The target is the thyroglobulin type-1 domain of mouse SPARC-related modular calcium-binding protein 1.

Target sequence (residues unprefixed): QSKCRLERAQALEQAKKPQEAVFVPECGEDGSFTQVQCHTYTGYCWCVTPDGKPISGSSVQNKTPVC

Starting antibody Fv (heavy H: and light L:, each numbered sequentially): VH: QVQLVQSGAEVKKPGASVKVSCKASGYTFTNFFMNWVRQATGQGLEWMGWIMTKFGIAGYAQKFQGRVTMTRNTSISTAYMELSSLRSEDTAVYYCARGIFHSNNLIMDYWGQGTTVTVSS VL: QSVLTQPPSVSAAPGQKVTISCSGSSSNIGRYGVSWYQQLPGTAPKLLIYDNNKRPSGIPDRFSGSKSGTSATLGITGLQTGDEADYYCGTNPGRNASPSVFGGGTKLTVL

Predicted complex (target, then binder):
């Protein structure tokens, strides 16, 4: 199973705990990290490497970054 | 039990920078945001920003954009706030506060003891 | 707008009830939940109320919260001298990273 799908499954399981807030990554149909990841509550979006690592300086609020 | 322990008091001159640390224990550091809040003497609380500790993605209050950098080191469960180009009005107690989003609300449920930063000539 | 307004001070006698208001706008309190924080003299703030009216574990039920429209209210009954503190309302900074997450604070004096 891809790194993204494994991390997503782990994050979803942790999000069931009532007092923890965890980030749930978005994966493409092929199981890769989508290039843009967003935090829905704050409106921040950023670019990631294929391995899911944030690209420094790429975060923007209320818009989609150019990757 | 959740604990946030901050670095000690700092005295700085105008134009300098300060970096305050906040070491977390008693919970999974990367599962929560860390907020930074300051309070000048006799004044109210002023939110500075937050960092998503798992990925190092930070969001800053507009007032501090360009002067503040929030970072963390996940291997030692420590968050950092660095404020540059210090002025006398930056004299305040600086708090870290653990953040959760619950029902679309930001909640700061545990706070550090505070770090006094004094900016004087 | 992003400014949360609280009365600068309130006072009441031990055993009495006091309320502290927090007035905002449709873009903050009208849209997001409200939390309340207690700051005892010389200490860090402590969460008292979240999601308008919920108490964390360890907060006695004489502390209560409510929200109506763009305003929120903290209620404290059975006042004790140990309740003498500053009280802050807070709300979600939202997507526009508003500079005003907290109200200006209310000093409670127990006479």

The structures here are computed rather than measured, so every effect on binding is a prediction.

## Mutant 1

What does H:N31S/H:F32Y/H:M52L/L:A97N do? H:N31 and H:F32 contact target E20, H:M52 lies against F23, H39 and W46, and L:A97 grazes Y44 and Q61.

Prediction: Binding is reduced, and the starting design remains the template. No reliable pose emerges to show which mutation is responsible.

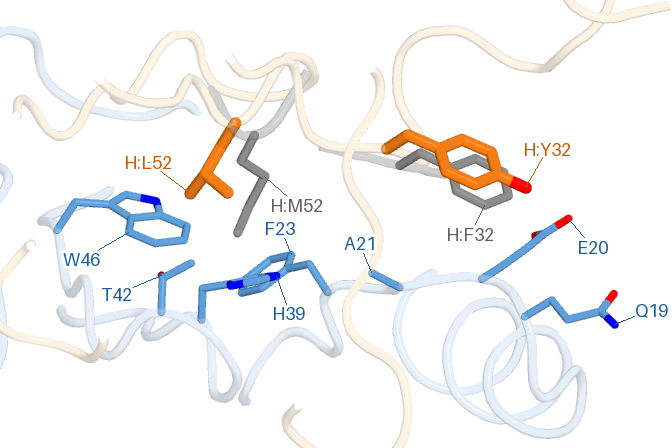
H:M52L/H:F32Y with target E20, F23, H39 and W46; old side chains are gray, new ones orange and target residues blue. These views use one predicted model apiece and draw its polar contacts as dashes; the text goes by what most predictions agree on, which may be fewer bonds.

## Mutant 2

H:F33 rests on target H39, while L:G94 and L:N96 brush Q61. How does H:F33N/L:G94L/L:N96S fare?

Prediction: Binding is essentially unchanged, so the template stays. H:N33 only skims H39, but L:L94 reaches Y41 and the L:S96 backbone hydrogen-bonds to Q61. Gains and losses may cancel.

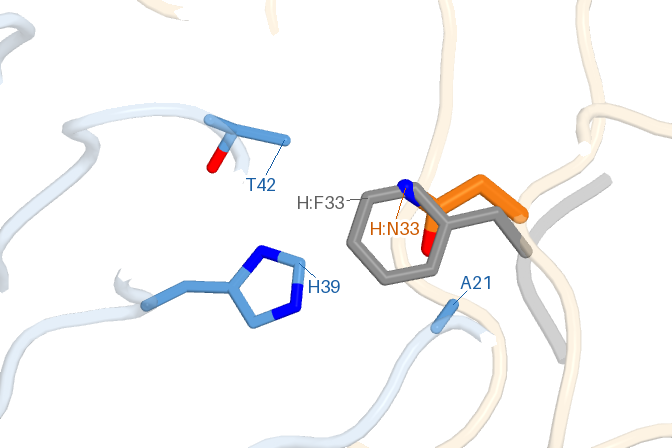
H:F33N with target A21, H39 and T42.

## Mutant 3

What about H:F55V/H:N104Y/L:S98T? H:F55 touches target F23 and P54, H:N104 touches Y41, and L:S98 has no steady partner.

Prediction: Binding is greatly improved, making this the template. H:V55 meets F23 and W46, H:Y104 keeps the Y41 contact, and H:M52 adds T42 and Y44. Compact valine may fit this aromatic patch better than phenylalanine, though no mutation is tested alone.

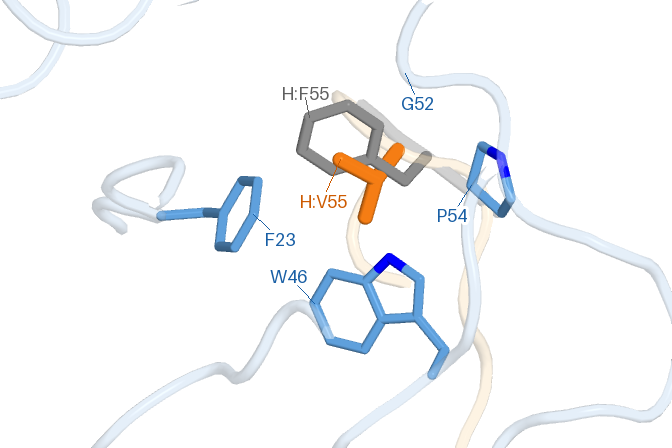
H:F55V with target F23, W46 and P54.

## Mutant 4

H:F101 leans on target Y41 and T42, while H:S103, L:N96 and L:A97 lack steady contacts. What follows from H:F101Q/H:S103G/L:N96G/L:A97N?

Prediction: The mutant's binding is reduced. H:Q101 hydrogen-bonds to Q19 and H39, but H:V55 loses W46, and H:M52 trades T42 and Y44 for F23. The new polar contacts may not repay the disturbed packing.

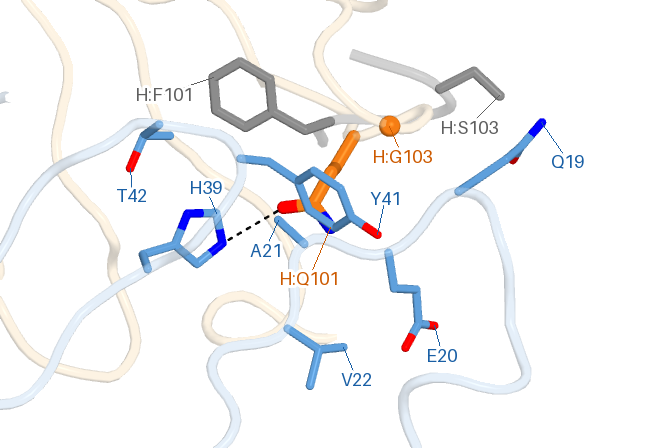
H:F101Q/H:S103G with target Q19, H39, Y41 and T42.

## Mutant 5

What happens with H:V55F/H:Y104N/L:P99T, which restores two starting residues? H:V55 contacts target F23 and W46, H:Y104 contacts Y41, and L:P99 has no lasting contact.

Prediction: Binding is sharply reduced, with no dependable pose. This fits a role for the heavy-chain pair in mutant 3, although losing a loop-stiffening proline could also matter.

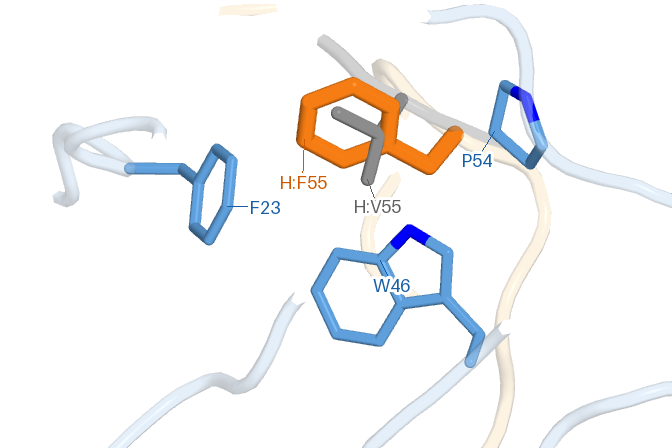
H:V55F with target F23, W46 and P54.

## Mutant 6

H:N31 hydrogen-bonds to target E20 and A21, H:W50 covers T42 and Y44, and H:G59 grazes Y44. What is the effect of H:N31I/H:W50V/H:G59M?

Prediction: Binding is greatly reduced, and the complex cannot be modelled confidently. Isoleucine's side chain cannot hydrogen-bond, valine lacks tryptophan's broad face, and methionine needs more room than glycine. Any of these might contribute.

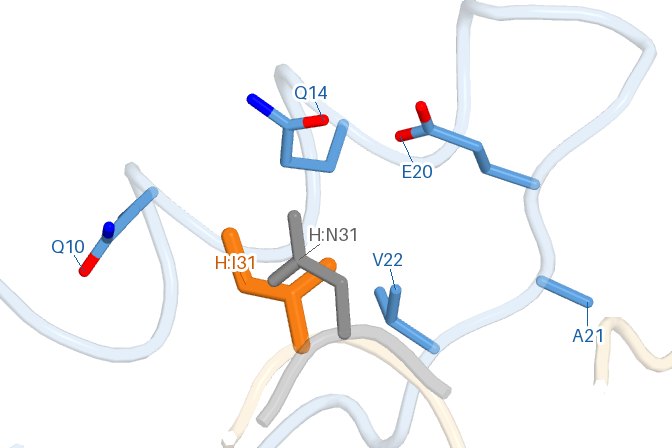
H:N31I with target Q14, E20 and A21.

## Mutant 7

How does H:F101Q/H:S103G/H:I107A/L:A97N compare? Of the four old residues, only H:F101 steadily touches the target, at Y41 and T42.

Prediction: Binding is improved, and this becomes the template. H:Q101 pairs backbones with Q19 and contacts A21 and Y41, while L:N97 hydrogen-bonds to Q61. Mutant 4 shares three of these mutations, so the difference lies in adding H:I107A, keeping L:N96, or both. Neither position has a steady contact here, suggesting an effect on loop shape.

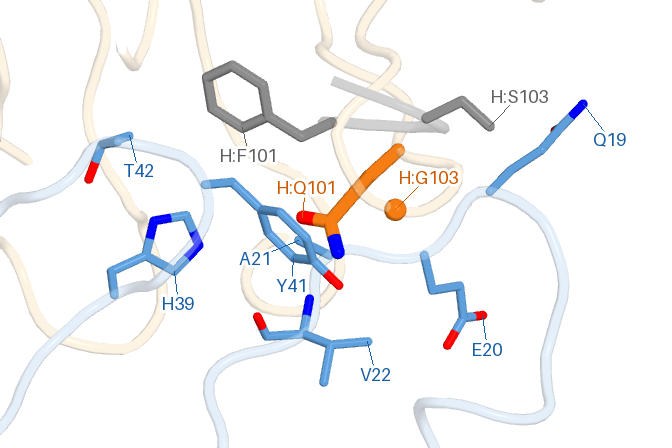
H:F101Q/H:S103G with target Q19, A21 and Y41.

## Mutant 8

H:N31 engages target Q14, E20 and A21, H:I57 meets W46 and S59, and H:Y104 rests on Y41, which H:G103 skims. What does H:N31R/H:I57Y/H:G103Y/H:Y104N bring?

Prediction: Binding is strongly reduced. H:R31 forms a salt bridge with E20 but sits near the positive K17. The pose shifts, and the light chain loses hydrogen bonds to T40 and Q61. Repulsion and added bulk may outweigh the salt bridge.

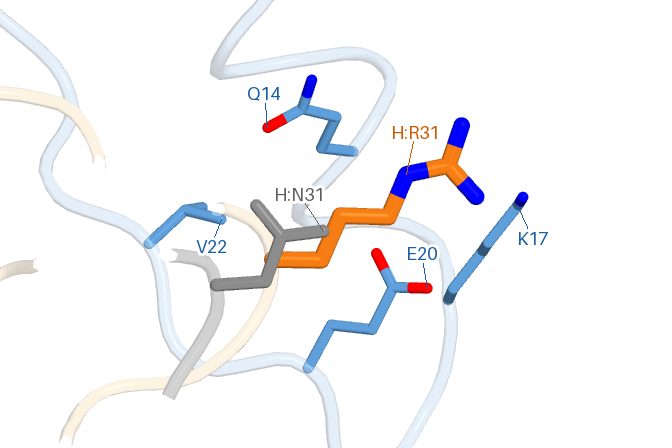
H:N31R with target Q14, K17 and E20.

## Mutant 9

What comes of H:H102Y/H:G103S/H:Y104D? H:H102 touches target Q19, while H:Y104 and, faintly, H:G103 touch Y41.

Prediction: Binding is about unchanged, and the template stands. H:Y102 contacts P18, H:D104 lets go of Y41, and H:I57 and L:N97 pick up Y44. Either these gains compensate or the tyrosine at H:104 contributes little.

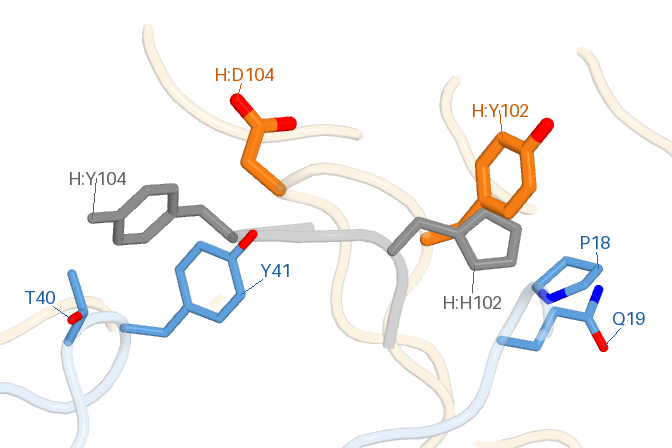
H:H102Y/H:Y104D with target P18, Q19 and Y41.

## Mutant 10

H:M52 sits against target H39 and W46, H:V55 against F23 and W46, and H:I100 against Q19. How does H:M52L/H:V55F/H:I100T do?

Prediction: Binding is greatly reduced, leaving no trustworthy pose. Leucine and phenylalanine are still hydrophobic, so shape may matter at this patch, though the smaller, polar H:T100 could also be responsible.

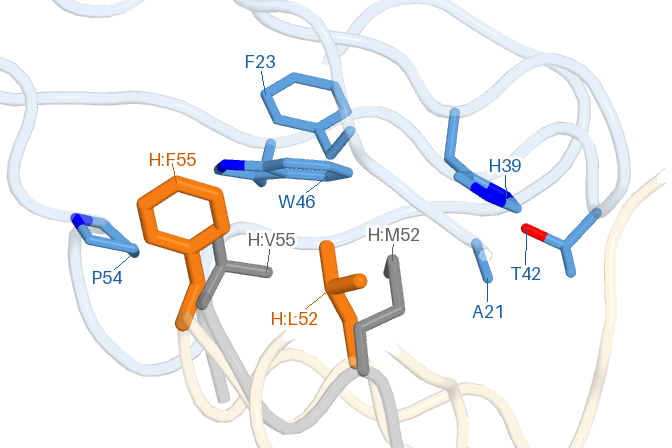
H:M52L/H:V55F with target F23, H39 and W46.

## Mutant 11

What does H:M52G/H:V55M/H:Q101W/H:D109T change? H:M52 and H:V55 together cover target F23, H39 and W46. H:Q101 contacts Q19, A21 and Y41, and H:D109 brushes Q19.

Prediction: Binding is heavily reduced, and the binder's placement is uncertain. Glycine may leave a hole where methionine packed, and tryptophan may crowd its neighbors.

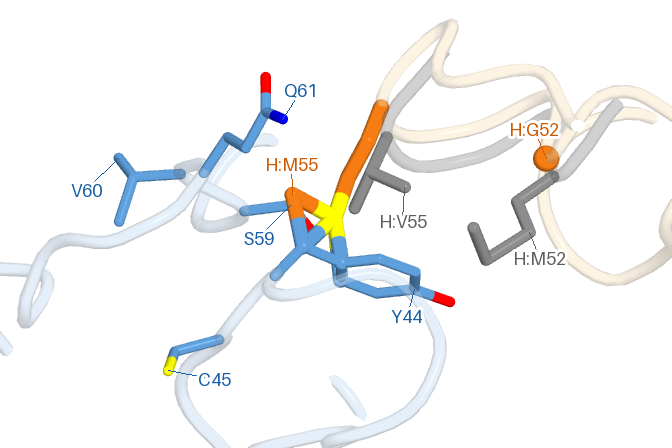
H:V55M/H:M52G with target Y44, S59 and Q61, the template overlaid on the mutant's pose.

## Mutant 12

The L:G94 backbone hydrogen-bonds to target Q61, while H:G99 and L:N96 have no steady partners. Where does H:G99A/L:G94L/L:N96G lead?

Prediction: Binding is greatly improved, and all three mutations enter the template. L:L94 nestles against Y41 and T42, while H:Q101 leaves Y41 and hydrogen-bonds to the V22 backbone. Leucine plausibly supplies packing that glycine cannot. It also appears in the neutral mutant 2, however, so the accompanying residues probably matter.

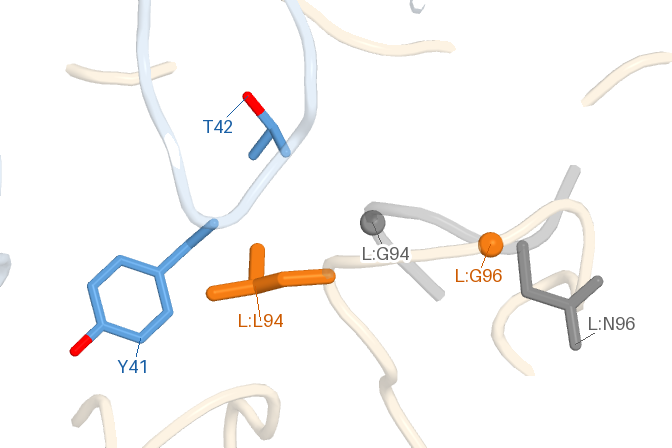
L:G94L/L:N96G with target Y41 and T42.

## Mutant 13

What about H:M52H/H:G59R/L:N97H? H:M52 now lies against target F23 and H39, H:G59 skims Y44, and L:N97 has no stable contact.

Prediction: Binding is sharply reduced, without a reliable structure to explain it. Histidine is more polar and less flexible than methionine, and arginine may not fit where glycine does.

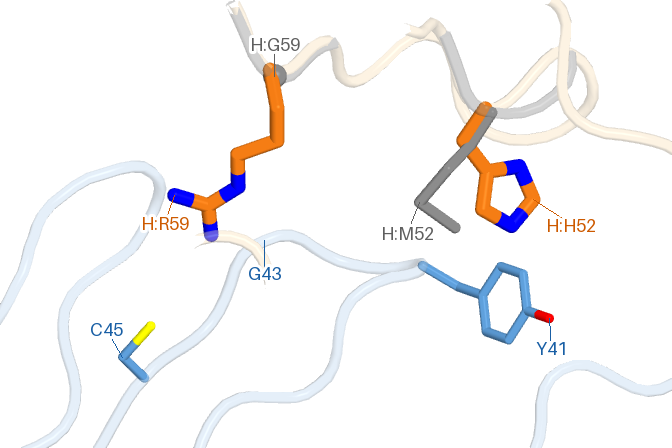
H:M52H/H:G59R with target Y41, G43 and C45, the template overlaid on the mutant's pose.

## Mutant 14

H:F32 touches target E20, H:M52 and H:V55 share F23, and H:Q101 hydrogen-bonds to Q19 and V22. What results from H:F32Y/H:M52L/H:V55K/H:Q101F?

Prediction: The result is greatly reduced binding and no convincing pose. Burying lysine's charge among aromatic rings could be costly, as could losing glutamine's side-chain hydrogen bond.

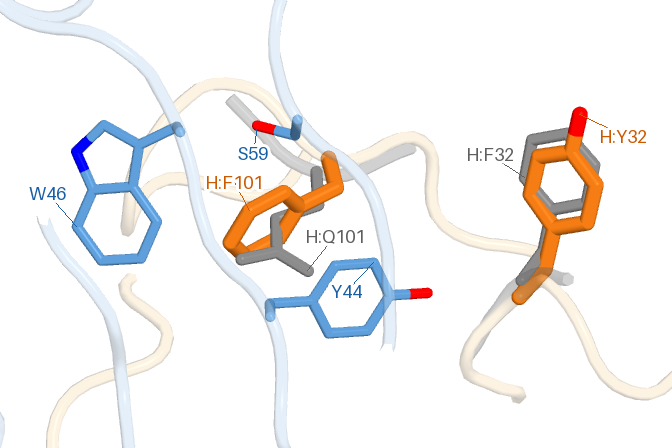
H:Q101F/H:F32Y with target Y44, W46 and S59, the template overlaid on the mutant's pose.

## Mutant 15

How does H:Q101F/H:Y104D/L:P93L/L:L94G fare? H:Q101 engages target Q19, A21 and V22, H:Y104 meets Y41, and L:L94 meets Y41 and T42. L:P93 lacks a steady contact.

Prediction: Binding is strongly reduced. H:F101 keeps the backbone bond to Q19 but loses V22, and L:G94 no longer holds the target, while H:D104 still contacts Y41. The two losses are a likely cause, though replacing proline may also reshape the loop.

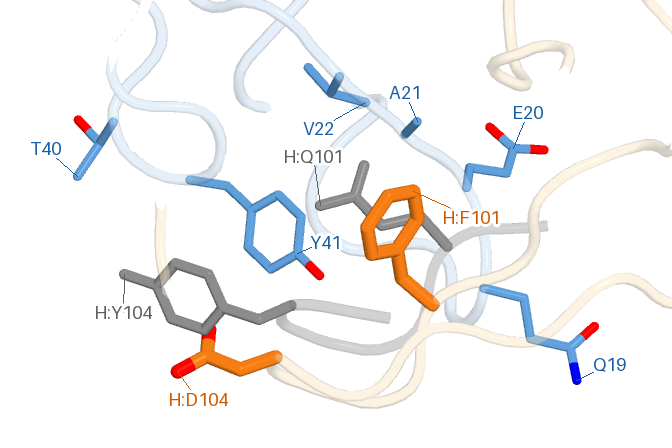
H:Q101F/H:Y104D with target Q19, A21, V22 and Y41.

## Mutant 16

H:M52 contacts target F23 and H39, H:I100 contacts Q19, and H:G103 grazes Y41. What does H:M52H/H:I100N/H:G103F do?

Prediction: Binding is greatly reduced, and the pose is too uncertain to read. Making two hydrophobic contact residues polar may weaken packing, and phenylalanine may strain the loop.

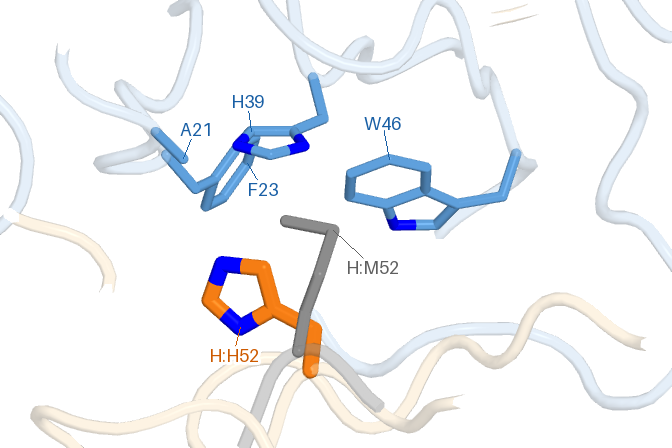
H:M52H with target F23, H39 and W46.

## What this target wants

The best design by predicted binding is mutant 12: VH: QVQLVQSGAEVKKPGASVKVSCKASGYTFTNFFMNWVRQATGQGLEWMGWIMTKVGIAGYAQKFQGRVTMTRNTSISTAYMELSSLRSEDTAVYYCARAIQHGYNLAMDYWGQGTTVTVSS VL: QSVLTQPPSVSAAPGQKVTISCSGSSSNIGRYGVSWYQQLPGTAPKLLIYDNNKRPSGIPDRFSGSKSGTSATLGITGLQTGDEADYYCGTNPLRGNTPSVFGGGTKLTVL

It accumulates H:F55V/H:N104Y/L:S98T, then H:F101Q/H:S103G/H:I107A/L:A97N, then H:G99A/L:G94L/L:N96G. Its interface is confidently modelled, and predicted binding is greatly improved over the start.

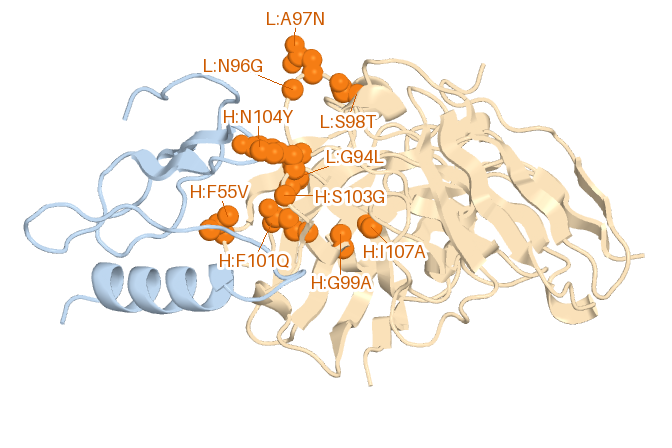
The final complex, with the target pale blue, the binder pale orange and mutated side chains as orange spheres.

The predictions favor closely fitted hydrophobic side chains over target F23, H39, Y44 and W46, supplied by H:W50, H:M52, the compact H:V55 and H:I57. Every mutant replacing H:M52 has reduced predicted binding, although each carries other mutations too.

Along target Q19 to V22, they favor neutral hydrogen-bonding residues, H:N31 and H:Q101, supported by packing from H:F32, H:F33 and H:I100 and a hydrogen bond from L:Y50. At target Y41 and T42, the favored design packs a leucine, L:L94, while the tyrosine at H:104 appears more negotiable.

The combinations to avoid, by these predictions, replace H:W50 or H:M52, put bulk or charge at H:55, swap out H:N31, or give the later templates an aromatic residue at H:101. Because mutations are always tested in groups, these preferences may depend on the surrounding loops.